Biochemist: The surface we are discussing is a helical face of the carboxypeptidase regulatory-like domain-containing protein from Phaeodactylibacter, covered by the first two helices of a 64-residue minibinder. These are the starting sequences.
Target: MKKIILFLIVFLATWAATGQQASLSGTILRPDGTALVGITVKLLDAQGQLVGATGVGGGGSYQFANLPAGQEYTVVPELQGQPLLDVSTLDMVLGARHILGLQLLDSPLKVLAADANLSNSLTTFDLVLIRQLILGMAGEFPVDWRFVRTTTQFQNPENPWMGVTGDSPSVLLEGDVSGFNFFALKIGDLSW
Starting binder: NDEENKKLAEMIIDTAVDIYKKEGDEELAKKIFKRMVKESKEYINDPEEAKKEFERRLEEAKAQ

Co-folded model of the target and the binder:
């Protein structure tokens, strides 16, 4: 009697774990903690197929509910517009000082924001591209906004493309996941 | 090609002059211009002419 009941409980628990649904949620905020309007958060399955999309609420939060558990999902935040927000010739000066070693940017996130063509390097060409952004030359830049997992750890803050861990936008959803958070970086804004 | 190289040289000069205009830092503008030319050497037709034009533009900006 007790052995049969224990076997059934173990079997039901295993079956429930493979058939359960779960939620995936987090926030998307600028590094200073401010929220943005107009972010769309896309959700991809393990095959790269779009399986959901949602907006971002007040305070920068997003949620996907009732997802099949036991699958990998990739979270893809997107924002179109505001290409000039907080970008000016001050940012070109700050970038120039960093490149010359005169005064380094104080965050690896600023170094990533300065990489205007997503080349995984920061060179003087990025200053030219930032100037083009200021002039409103859309279509010359891959994106206006870059999104970085808040769990990202930089082993080399001056070269944030090397030795990076915790940066994956993907998660194996075995149960509810909260706090799957991103920083939103305005490309060309180095003065925050 | 030569036309693209001329455009790049103009963009480099414009960028360095705009860096000067933001804070009036002549030494920063000269240093970043020199670095831009060095990093773009294969794509600049005439680095000496670019330097002369930058210096001319820098003096114009200083006189304002």
């Amino acid at each position: 009697m007790k052995k049969i009941i224990l076997f059934l409980i173990v079997f039901l628990a295993t079956w429930a774990a493979t058939g359960q649904q779960a939620s995936l949620s987090g926030t998307i905020l600028r590094p200073d903690g401010t929220a943005l309007v107009g972010i769309t958060v896309k959700l991809l399955d393990a095959q790269g197929q779009l399986v959901g999309a949602t907006g971002v609420g007040g305070g920068g939060s997003y949620q996907f509910a009732n997802l099949p558990a036991g699958q990998e999902y990739t979270v893809v935040p997107e924002l179109q517009g505001q290409p000039l927000l907080d970008v000016s010739t001050l940012d070109m000066v700050l970038g120039a000082r960093h490149i010359l070693g005169l005064q380094l940017l104080d965050s690896p996130l600023k170094v990533l924001a300065a990489d205007a063509n997503l080349s995984n390097s920061l060179t003087t060409f990025d200053l030219v591209l930032i100037r083009q952004l200021i002039l409103g030359m859309a279509g010359e830049f891959p994106v206006d906004w870059r999104f970085v997992r808040t769990t990202t750890q930089f082993q080399n803050p001056e070269n944030p493309w090397m030795g990076v861990t915790g940066d994956s936008p993907s998660v194996l959803l075995e149960g509810d996941v909260s706090g799957f958070n991103f920083f939103a970086l305005k490309i060309g804004d180095l003065s925050w | 090609n030569d036309e693209e190289n001329k455009k790049l040289a103009e963009m480099i000069i414009d960028t360095a002059v705009d860096i000067y205009k933001k804070e009036g830092d002549e030494e920063l503008a000269k240093k970043i211009f020199k670095r831009m030319v060095k990093e773009s050497k294969e794509y600049i037709n005439d680095p000496e002419e670019a330097k002369k034009e930058f210096e001319r533009r820098l003096e114009e900006a200083k006189a304002q």
What does that face offer a binder?

Structural biologist: It offers two stretches of target helix, T89 to L100 and T124 to Q132, with L102 and T123 in loops beside them. The middle is greasy (L90, M92, V93, A96, L100, L127, V128), and R97 and R131 add positive charge. The binder lays M11, T15, I19 and K22 from helix 1 against it, and L28, K31, I32, R35, M36 and E39 from helix 2. Structures and outcomes alike come from a prediction model, not from measurement, so real binding may differ.

Biochemist: The first round combines L to A at position 8, D to P at position 14, E to K at position 23 and D to K at position 25. L8 only grazes target F125, D14 packs against target R131 and forms a salt bridge with it, and E23 and D25 both form salt bridges with target R97. How does this variant compare with the reference in its affinity for the target?

Structural biologist: It is predicted to fall far short of the reference, which remains the starting design. The model finds no reliable placement for the variant, so there are no new contacts to read. Charge may be part of it, since two lysines would now face the positive R97, but four changes came together and none can be singled out.

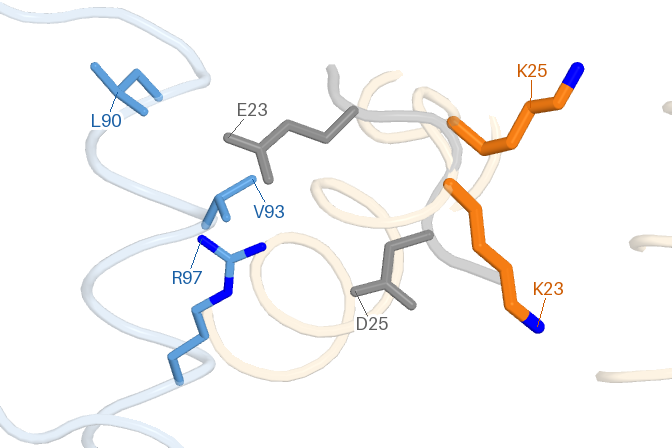
E to K at position 23 and D to K at position 25, laid onto the earlier design's pose near target L90, V93 and R97, with old side chains gray, new ones orange and the target's residues blue. Each close-up shows one of several predicted models, with close polar atoms joined by dashes; the text follows the consensus of the predictions, so the two can differ.

Biochemist: Next come K to E at position 22 and P to I at position 47. K22, in helix 1, lies on target T89, L90 and V93, while P47, in helix 3, has no lasting contact with the target. Does this pair disrupt the binder's association?

Structural biologist: No, association is predicted to be promoted, and both substitutions carry forward into the reference. E22 stays on the same three residues and adds a hydrogen bond with T89, which probably helps. I47 still touches nothing, though its share can't be ruled out. Elsewhere, I32 loses its packing on T124.

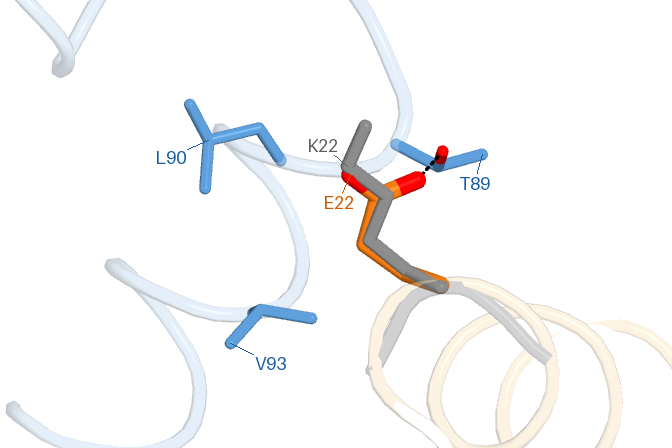
K to E at position 22, with target T89, L90 and V93.

Biochemist: Evaluate D to L at position 18, E to D at position 22 and K to W at position 31 against the new reference. D18 forms a salt bridge with target R131, E22 has the contacts you just described, and K31 packs on target L100 from helix 2.

Structural biologist: The trio probably underperforms the reference by a wide margin, so none of it is kept. Again the model can't settle on how the variant sits. One plausible factor is that leucine has no charge to pair with R131, but the three changes can't be separated.

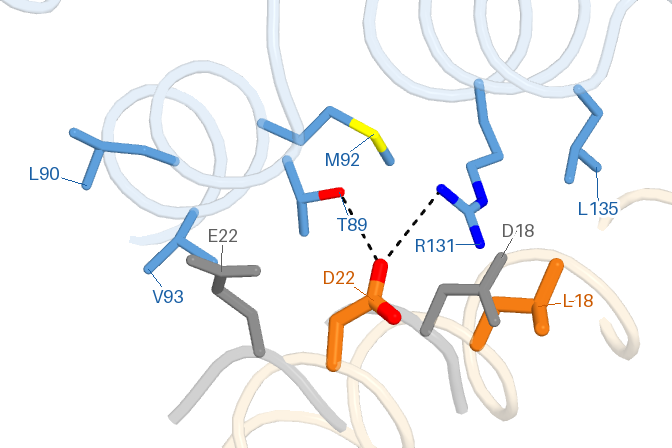
E to D at position 22 and D to L at position 18, with target T89, L90, M92, V93, R131 and L135.

Biochemist: Now I to F at position 19, L to K at position 28, R to D at position 35 and M to P at position 36. I19 packs on target M92, and L28 on A96 and R97. R35 packs on L100 and T124 and hydrogen-bonds to the backbone of I99, while M36 covers T124 and L127. Does the binder become less sticky toward the target?

Structural biologist: Yes, far less sticky by prediction, and the reference stands. No trustworthy pose emerges. Proline disfavours helix, so placing one within helix 2 may disturb the whole contact surface there, although the other three changes could each contribute.

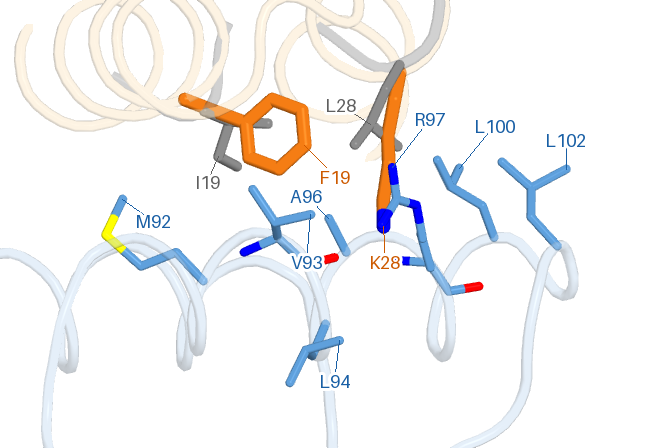
I to F at position 19 and L to K at position 28, laid onto the earlier design's pose, with target M92, V93, L94, A96, R97, L100 and L102.

Biochemist: The following round has L to F at position 8, K to E at position 38 and E to N at position 53. None of the three old residues holds a steady contact with the target. Does the set make the binder stickier?

Structural biologist: Yes, the model expects it to be stickier, and all three substitutions join the reference. F8 now packs on target F125, aromatic against aromatic, which is the likeliest source of the gain. E38 and N53 still touch nothing on the target. I32 also recovers its packing on T124.

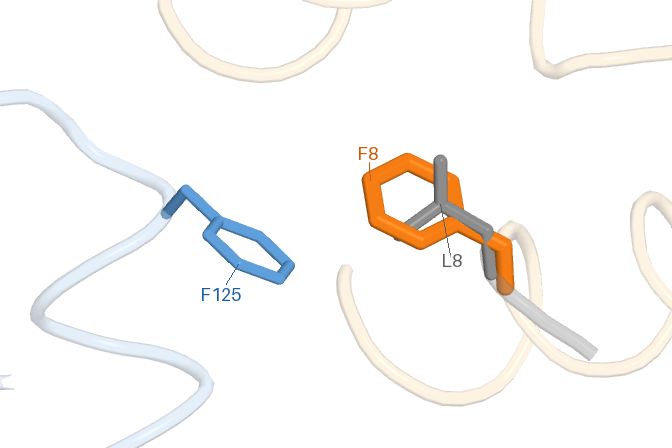
L to F at position 8, with target F125.

Biochemist: Take I to T at position 19 with R to Q at position 35. I19 sits on target M92, and R35 still has its packing on L100 and T124 and its bond to the I99 backbone. Does the pair favour binding or disfavour it?

Structural biologist: It disfavours it strongly, according to the prediction, and the reference is unchanged. T19 touches M92 and V93, and Q35 keeps L100 and T124 but loses the bond to I99. L28 also comes away from A96. Glutamine lacks arginine's positive charge, which may matter, yet the contacts alone don't explain so large a drop.

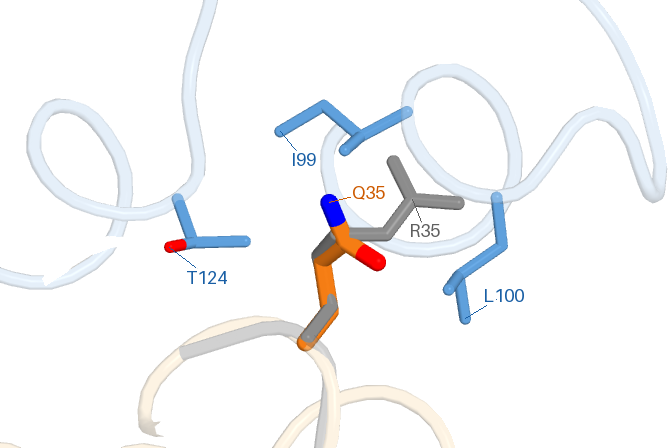
R to Q at position 35, with target I99, L100 and T124.

Biochemist: How does E to D at position 22 together with E to I at position 23 compare with the reference in affinity? E22 rests on target T89, L90 and V93, and E23 holds its salt bridge with target R97.

Structural biologist: The variant is predicted to fall far short of the reference, which stays put. D22 hydrogen-bonds with T89 and still packs on T89 and V93, but it no longer reaches L90, as might be expected of a shorter side chain. I23 packs on V93 instead of pairing with R97. D25 loses its own salt bridge with R97, and L28 leaves A96.

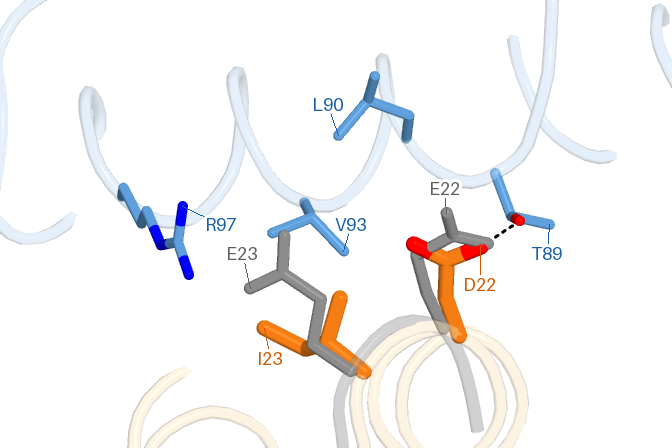
E to D at position 22 and E to I at position 23, with target T89, L90, V93 and R97.

Biochemist: Does combining F to M at position 8 with T to W at position 15 disrupt association? F8 packs on target F125, and T15 on target L127 and V128.

Structural biologist: Yes, the model predicts severe disruption, and neither change is kept. It gives no dependable arrangement to inspect. Tryptophan is much bulkier than threonine and may not fit where T15 sits close to the target, but losing the ring at position 8 could matter too.

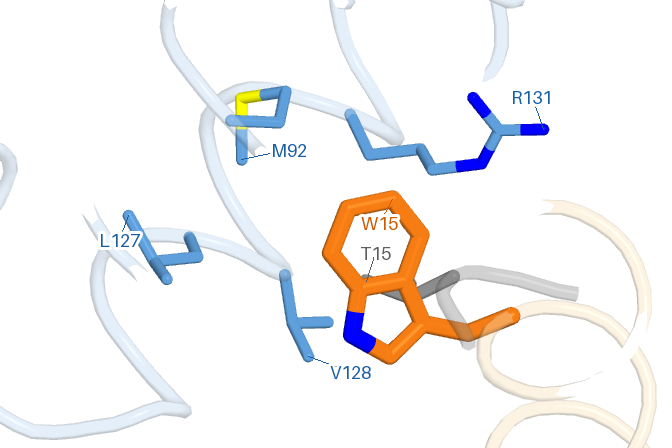
T to W at position 15, with target M92, L127, V128 and R131.

Biochemist: Evaluate F to S at position 8, E to V at position 22 and L to A at position 28. The old residues cover, in turn, target F125; T89, L90 and V93; and A96 and R97.

Structural biologist: This variant probably underperforms the reference by a large margin, so the reference is retained. The predicted complex is too uncertain to yield contacts. Serine and alanine are much smaller than the residues they replace, so they would likely cover less of the target, but valine's part can't be isolated.

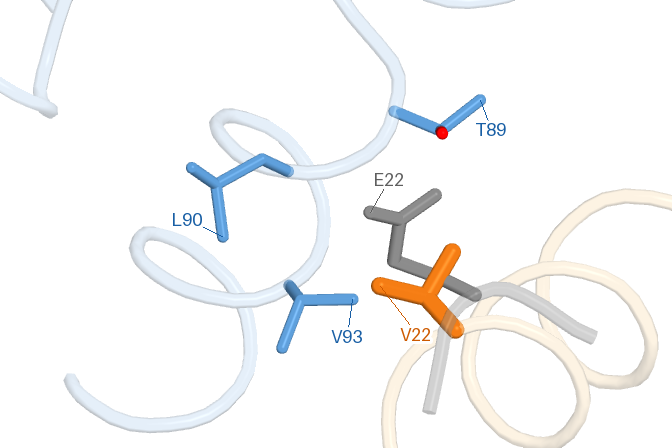
E to V at position 22, with target T89, L90 and V93.

Biochemist: With I to V at position 19 and R to F at position 35, does the binder become less sticky? The old pair touches target M92 from helix 1, and L100, T124 and the I99 backbone from helix 2.

Structural biologist: Yes, much less sticky by prediction, and the reference holds. V19 shifts to V93, while F35 packs on I99 and L100 but gives up T124 and the backbone bond. I12 gains T124, T15 trades V128 for M92, and E23 reaches V93. D25 loses R97, and L28 loses A96. As with glutamine, phenylalanine brings no positive charge to position 35, a possible reason.

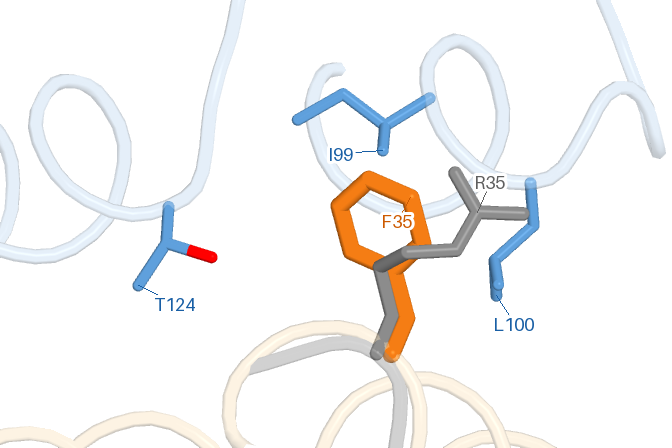
R to F at position 35, with target I99, L100 and T124.

Biochemist: Does K to F at position 31 with E to T at position 39 make the binder stickier? K31 packs on target L100. E39 packs on target T124 and hydrogen-bonds to both its side chain and its backbone.

Structural biologist: No, far less sticky is the prediction, and both substitutions are dropped. The model has no firm placement to offer. Threonine is shorter than glutamate and uncharged, so it may fail to replace those bonds to T124, but phenylalanine at position 31 is equally open to suspicion.

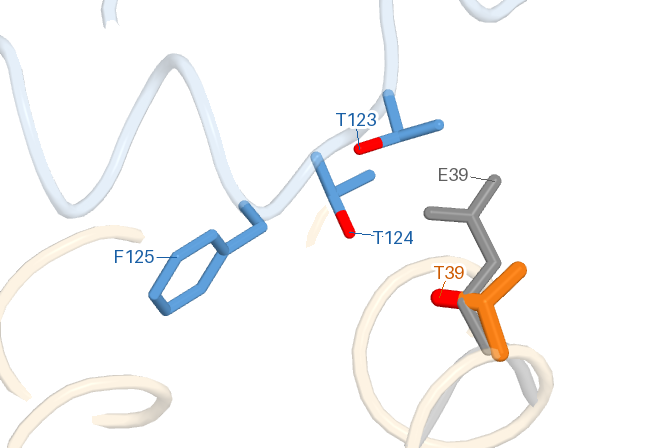
E to T at position 39, laid onto the earlier design's pose, with target T123, T124 and F125.

Biochemist: Does E to W at position 23 with I to L at position 32 favour binding or disfavour it? E23 has its salt bridge with target R97, and I32 reaches target A96, L100, T124 and L127.

Structural biologist: It is predicted to disfavour binding strongly, so the reference remains. W23 spreads over T89, L90 and V93, but L32 keeps only A96. S40 and Y43 gain F125, whereas D14 loses its packing on R131 and T15 loses L127 and V128. The large tryptophan may push the binder into a different seat, though the pair can't be untangled.

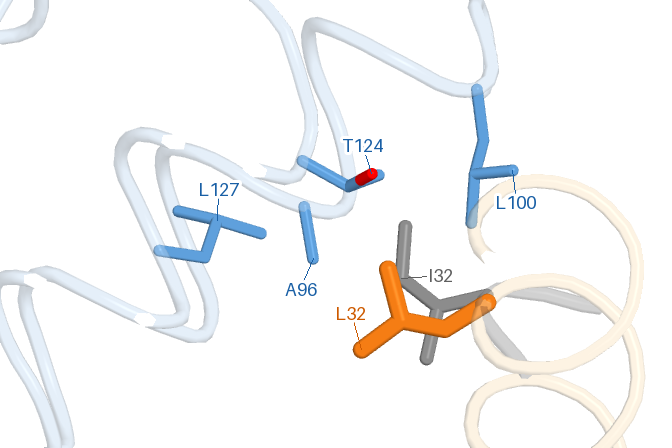
I to L at position 32, with target A96, L100, T124 and L127.

Biochemist: How does a helix 1 set compare with the reference in affinity: F to L at position 8, M to L at position 11, T to I at position 15 and D to E at position 18? F8 packs on target F125, M11 on V128 and Q132, and T15 on L127 and V128, while D18 forms a salt bridge with R131.

Structural biologist: It is predicted to fall short of the reference, plainly but less drastically than many others, and is set aside. L8 moves from F125 to V128, and L11 touches R131 and Q132. I15 contacts M92, V128 and R131, and E18 keeps the salt bridge. I19 gains V93, but D14 loses packing on R131, L28 on A96 and I32 on T124. Losing the aromatic ring at position 8 is one candidate cause among four.

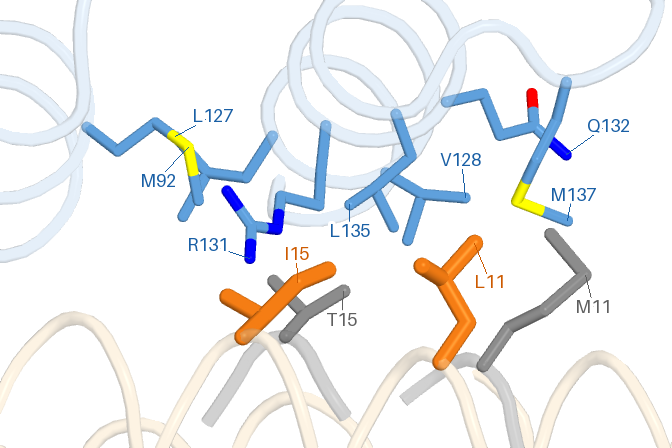
T to I at position 15 and M to L at position 11, with target M92, L127, V128, R131, Q132, L135 and M137.

Biochemist: Does E to K at position 22, with L to F at position 28, disrupt association? E22 lies on target T89, L90 and V93, and L28 on A96 and R97.

Structural biologist: Yes, a large disruption is predicted, and the reference keeps E22 and L28. K22 still touches the same three residues, and F28 touches more than leucine did: V93, A96, R97, L100 and L102. D25 loses its salt bridge with R97. Extra contacts evidently don't guarantee a better prediction. The return to a positive charge at position 22 may count against the variant, but F28 may too.

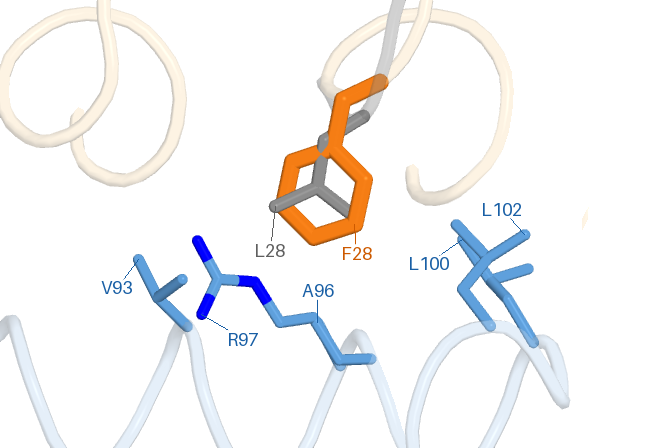
L to F at position 28, with target V93, A96, R97, L100 and L102.

Biochemist: Evaluate D to E at position 25, I to L at position 32 and R to Y at position 35. D25 pairs with target R97, I32 spans A96, L100, T124 and L127, and R35 has its usual hold on I99, L100 and T124.

Structural biologist: The trio probably underperforms the reference, and heavily, so it is not adopted. E25 keeps the salt bridge, but L32 holds only A96 and L100, and Y35 only I99 and L100. I12 gains T124, and I19 and E23 gain V93, while T15 loses L127 and V128 and L28 loses A96. Tyrosine, too, lacks a positive charge, which may contribute.

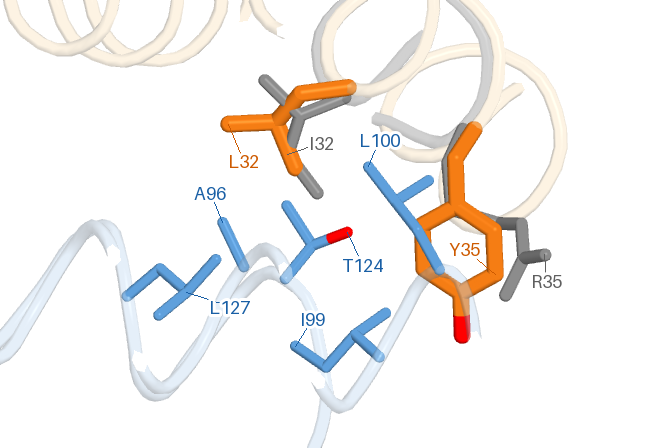
I to L at position 32 and R to Y at position 35, with target A96, I99, L100, T124 and L127.

Biochemist: Now N to S at position 1, E to Q at position 10, E to A at position 23 and R to K at position 35. N1 and E10 have no steady contact with the target, E23 pairs with R97, and R35 has the hold just described. Does the binder become less sticky?

Structural biologist: No, it is predicted to become stickier, and all four substitutions enter the reference. A23 packs on V93, and K35 packs on I99, L100 and T124 without the backbone bond. S1 and Q10 remain clear of the target. D25 loses R97 and L28 loses A96, so those contacts seem dispensable here. Lysine preserves the positive charge at position 35, which may be why it is tolerated, but the gain can't be assigned to any one change.

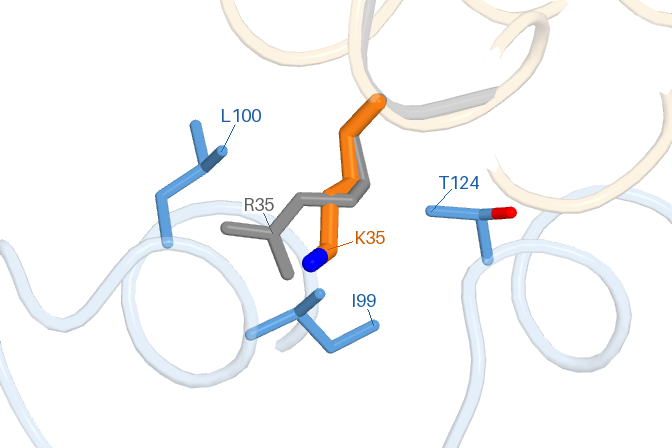
R to K at position 35, with target I99, L100 and T124.

Biochemist: Does E to A at position 4 with V to I at position 17 make the binder stickier? Both old residues are in helix 1, without steady target contacts.

Structural biologist: No, about equally sticky is the prediction, and the reference is left as it was. A4 and I17 don't touch the target either, which fits the lack of effect.

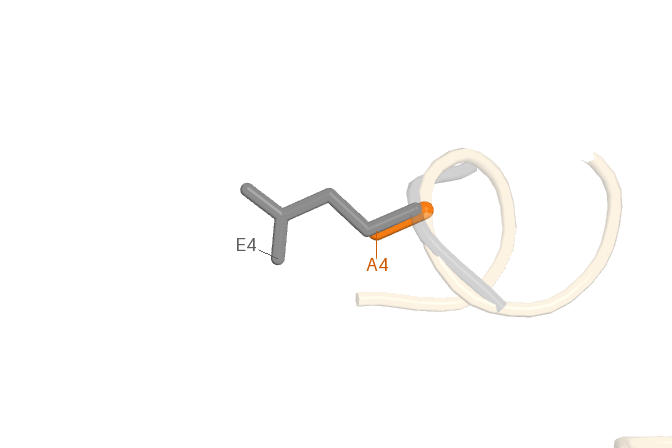
E to A at position 4, with no target residue close enough to be drawn.

Biochemist: Which design is the overall best, then?

Structural biologist: The one carrying the substitutions at positions 1, 8, 10, 22, 23, 35, 38, 47 and 53, predicted to be far better than the start.
Final binder: SDEENKKFAQMIIDTAVDIYKEAGDEELAKKIFKKMVEESKEYINDIEEAKKNFERRLEEAKAQ

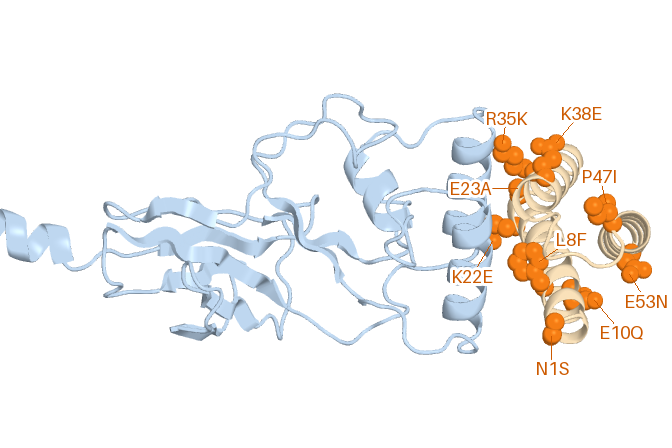
The whole final complex, with the target pale blue, the binder pale orange and the side chains that differ from the start shown as orange spheres.

Biochemist: What does this target want from a binder?

Structural biologist: The predictions favor an aromatic side chain at position 8 to meet target F125, since phenylalanine arrives with a gain and every set that removes it does worse. They favor glutamate at position 22 over lysine, aspartate or valine, and a long, positively charged residue at position 35, where aspartate, glutamine, phenylalanine and tyrosine all appear in losing sets. At position 23, small alanine sits in a winning set, while lysine, isoleucine and tryptophan sit in losing ones.

The greasy core is best left to I19, L28, I32 and M36, because no set that alters them improves on the reference. D14 and D18 supply negative charge for target R131, and E39 grips T124. The salt bridges to R97 look less essential. What to avoid is proline within the helices, lysine facing R97, and bulky aromatics at positions 15, 23, 28 or 31. Nearly all these changes were tried in company, so each lesson is a leaning of the model, not a proven rule.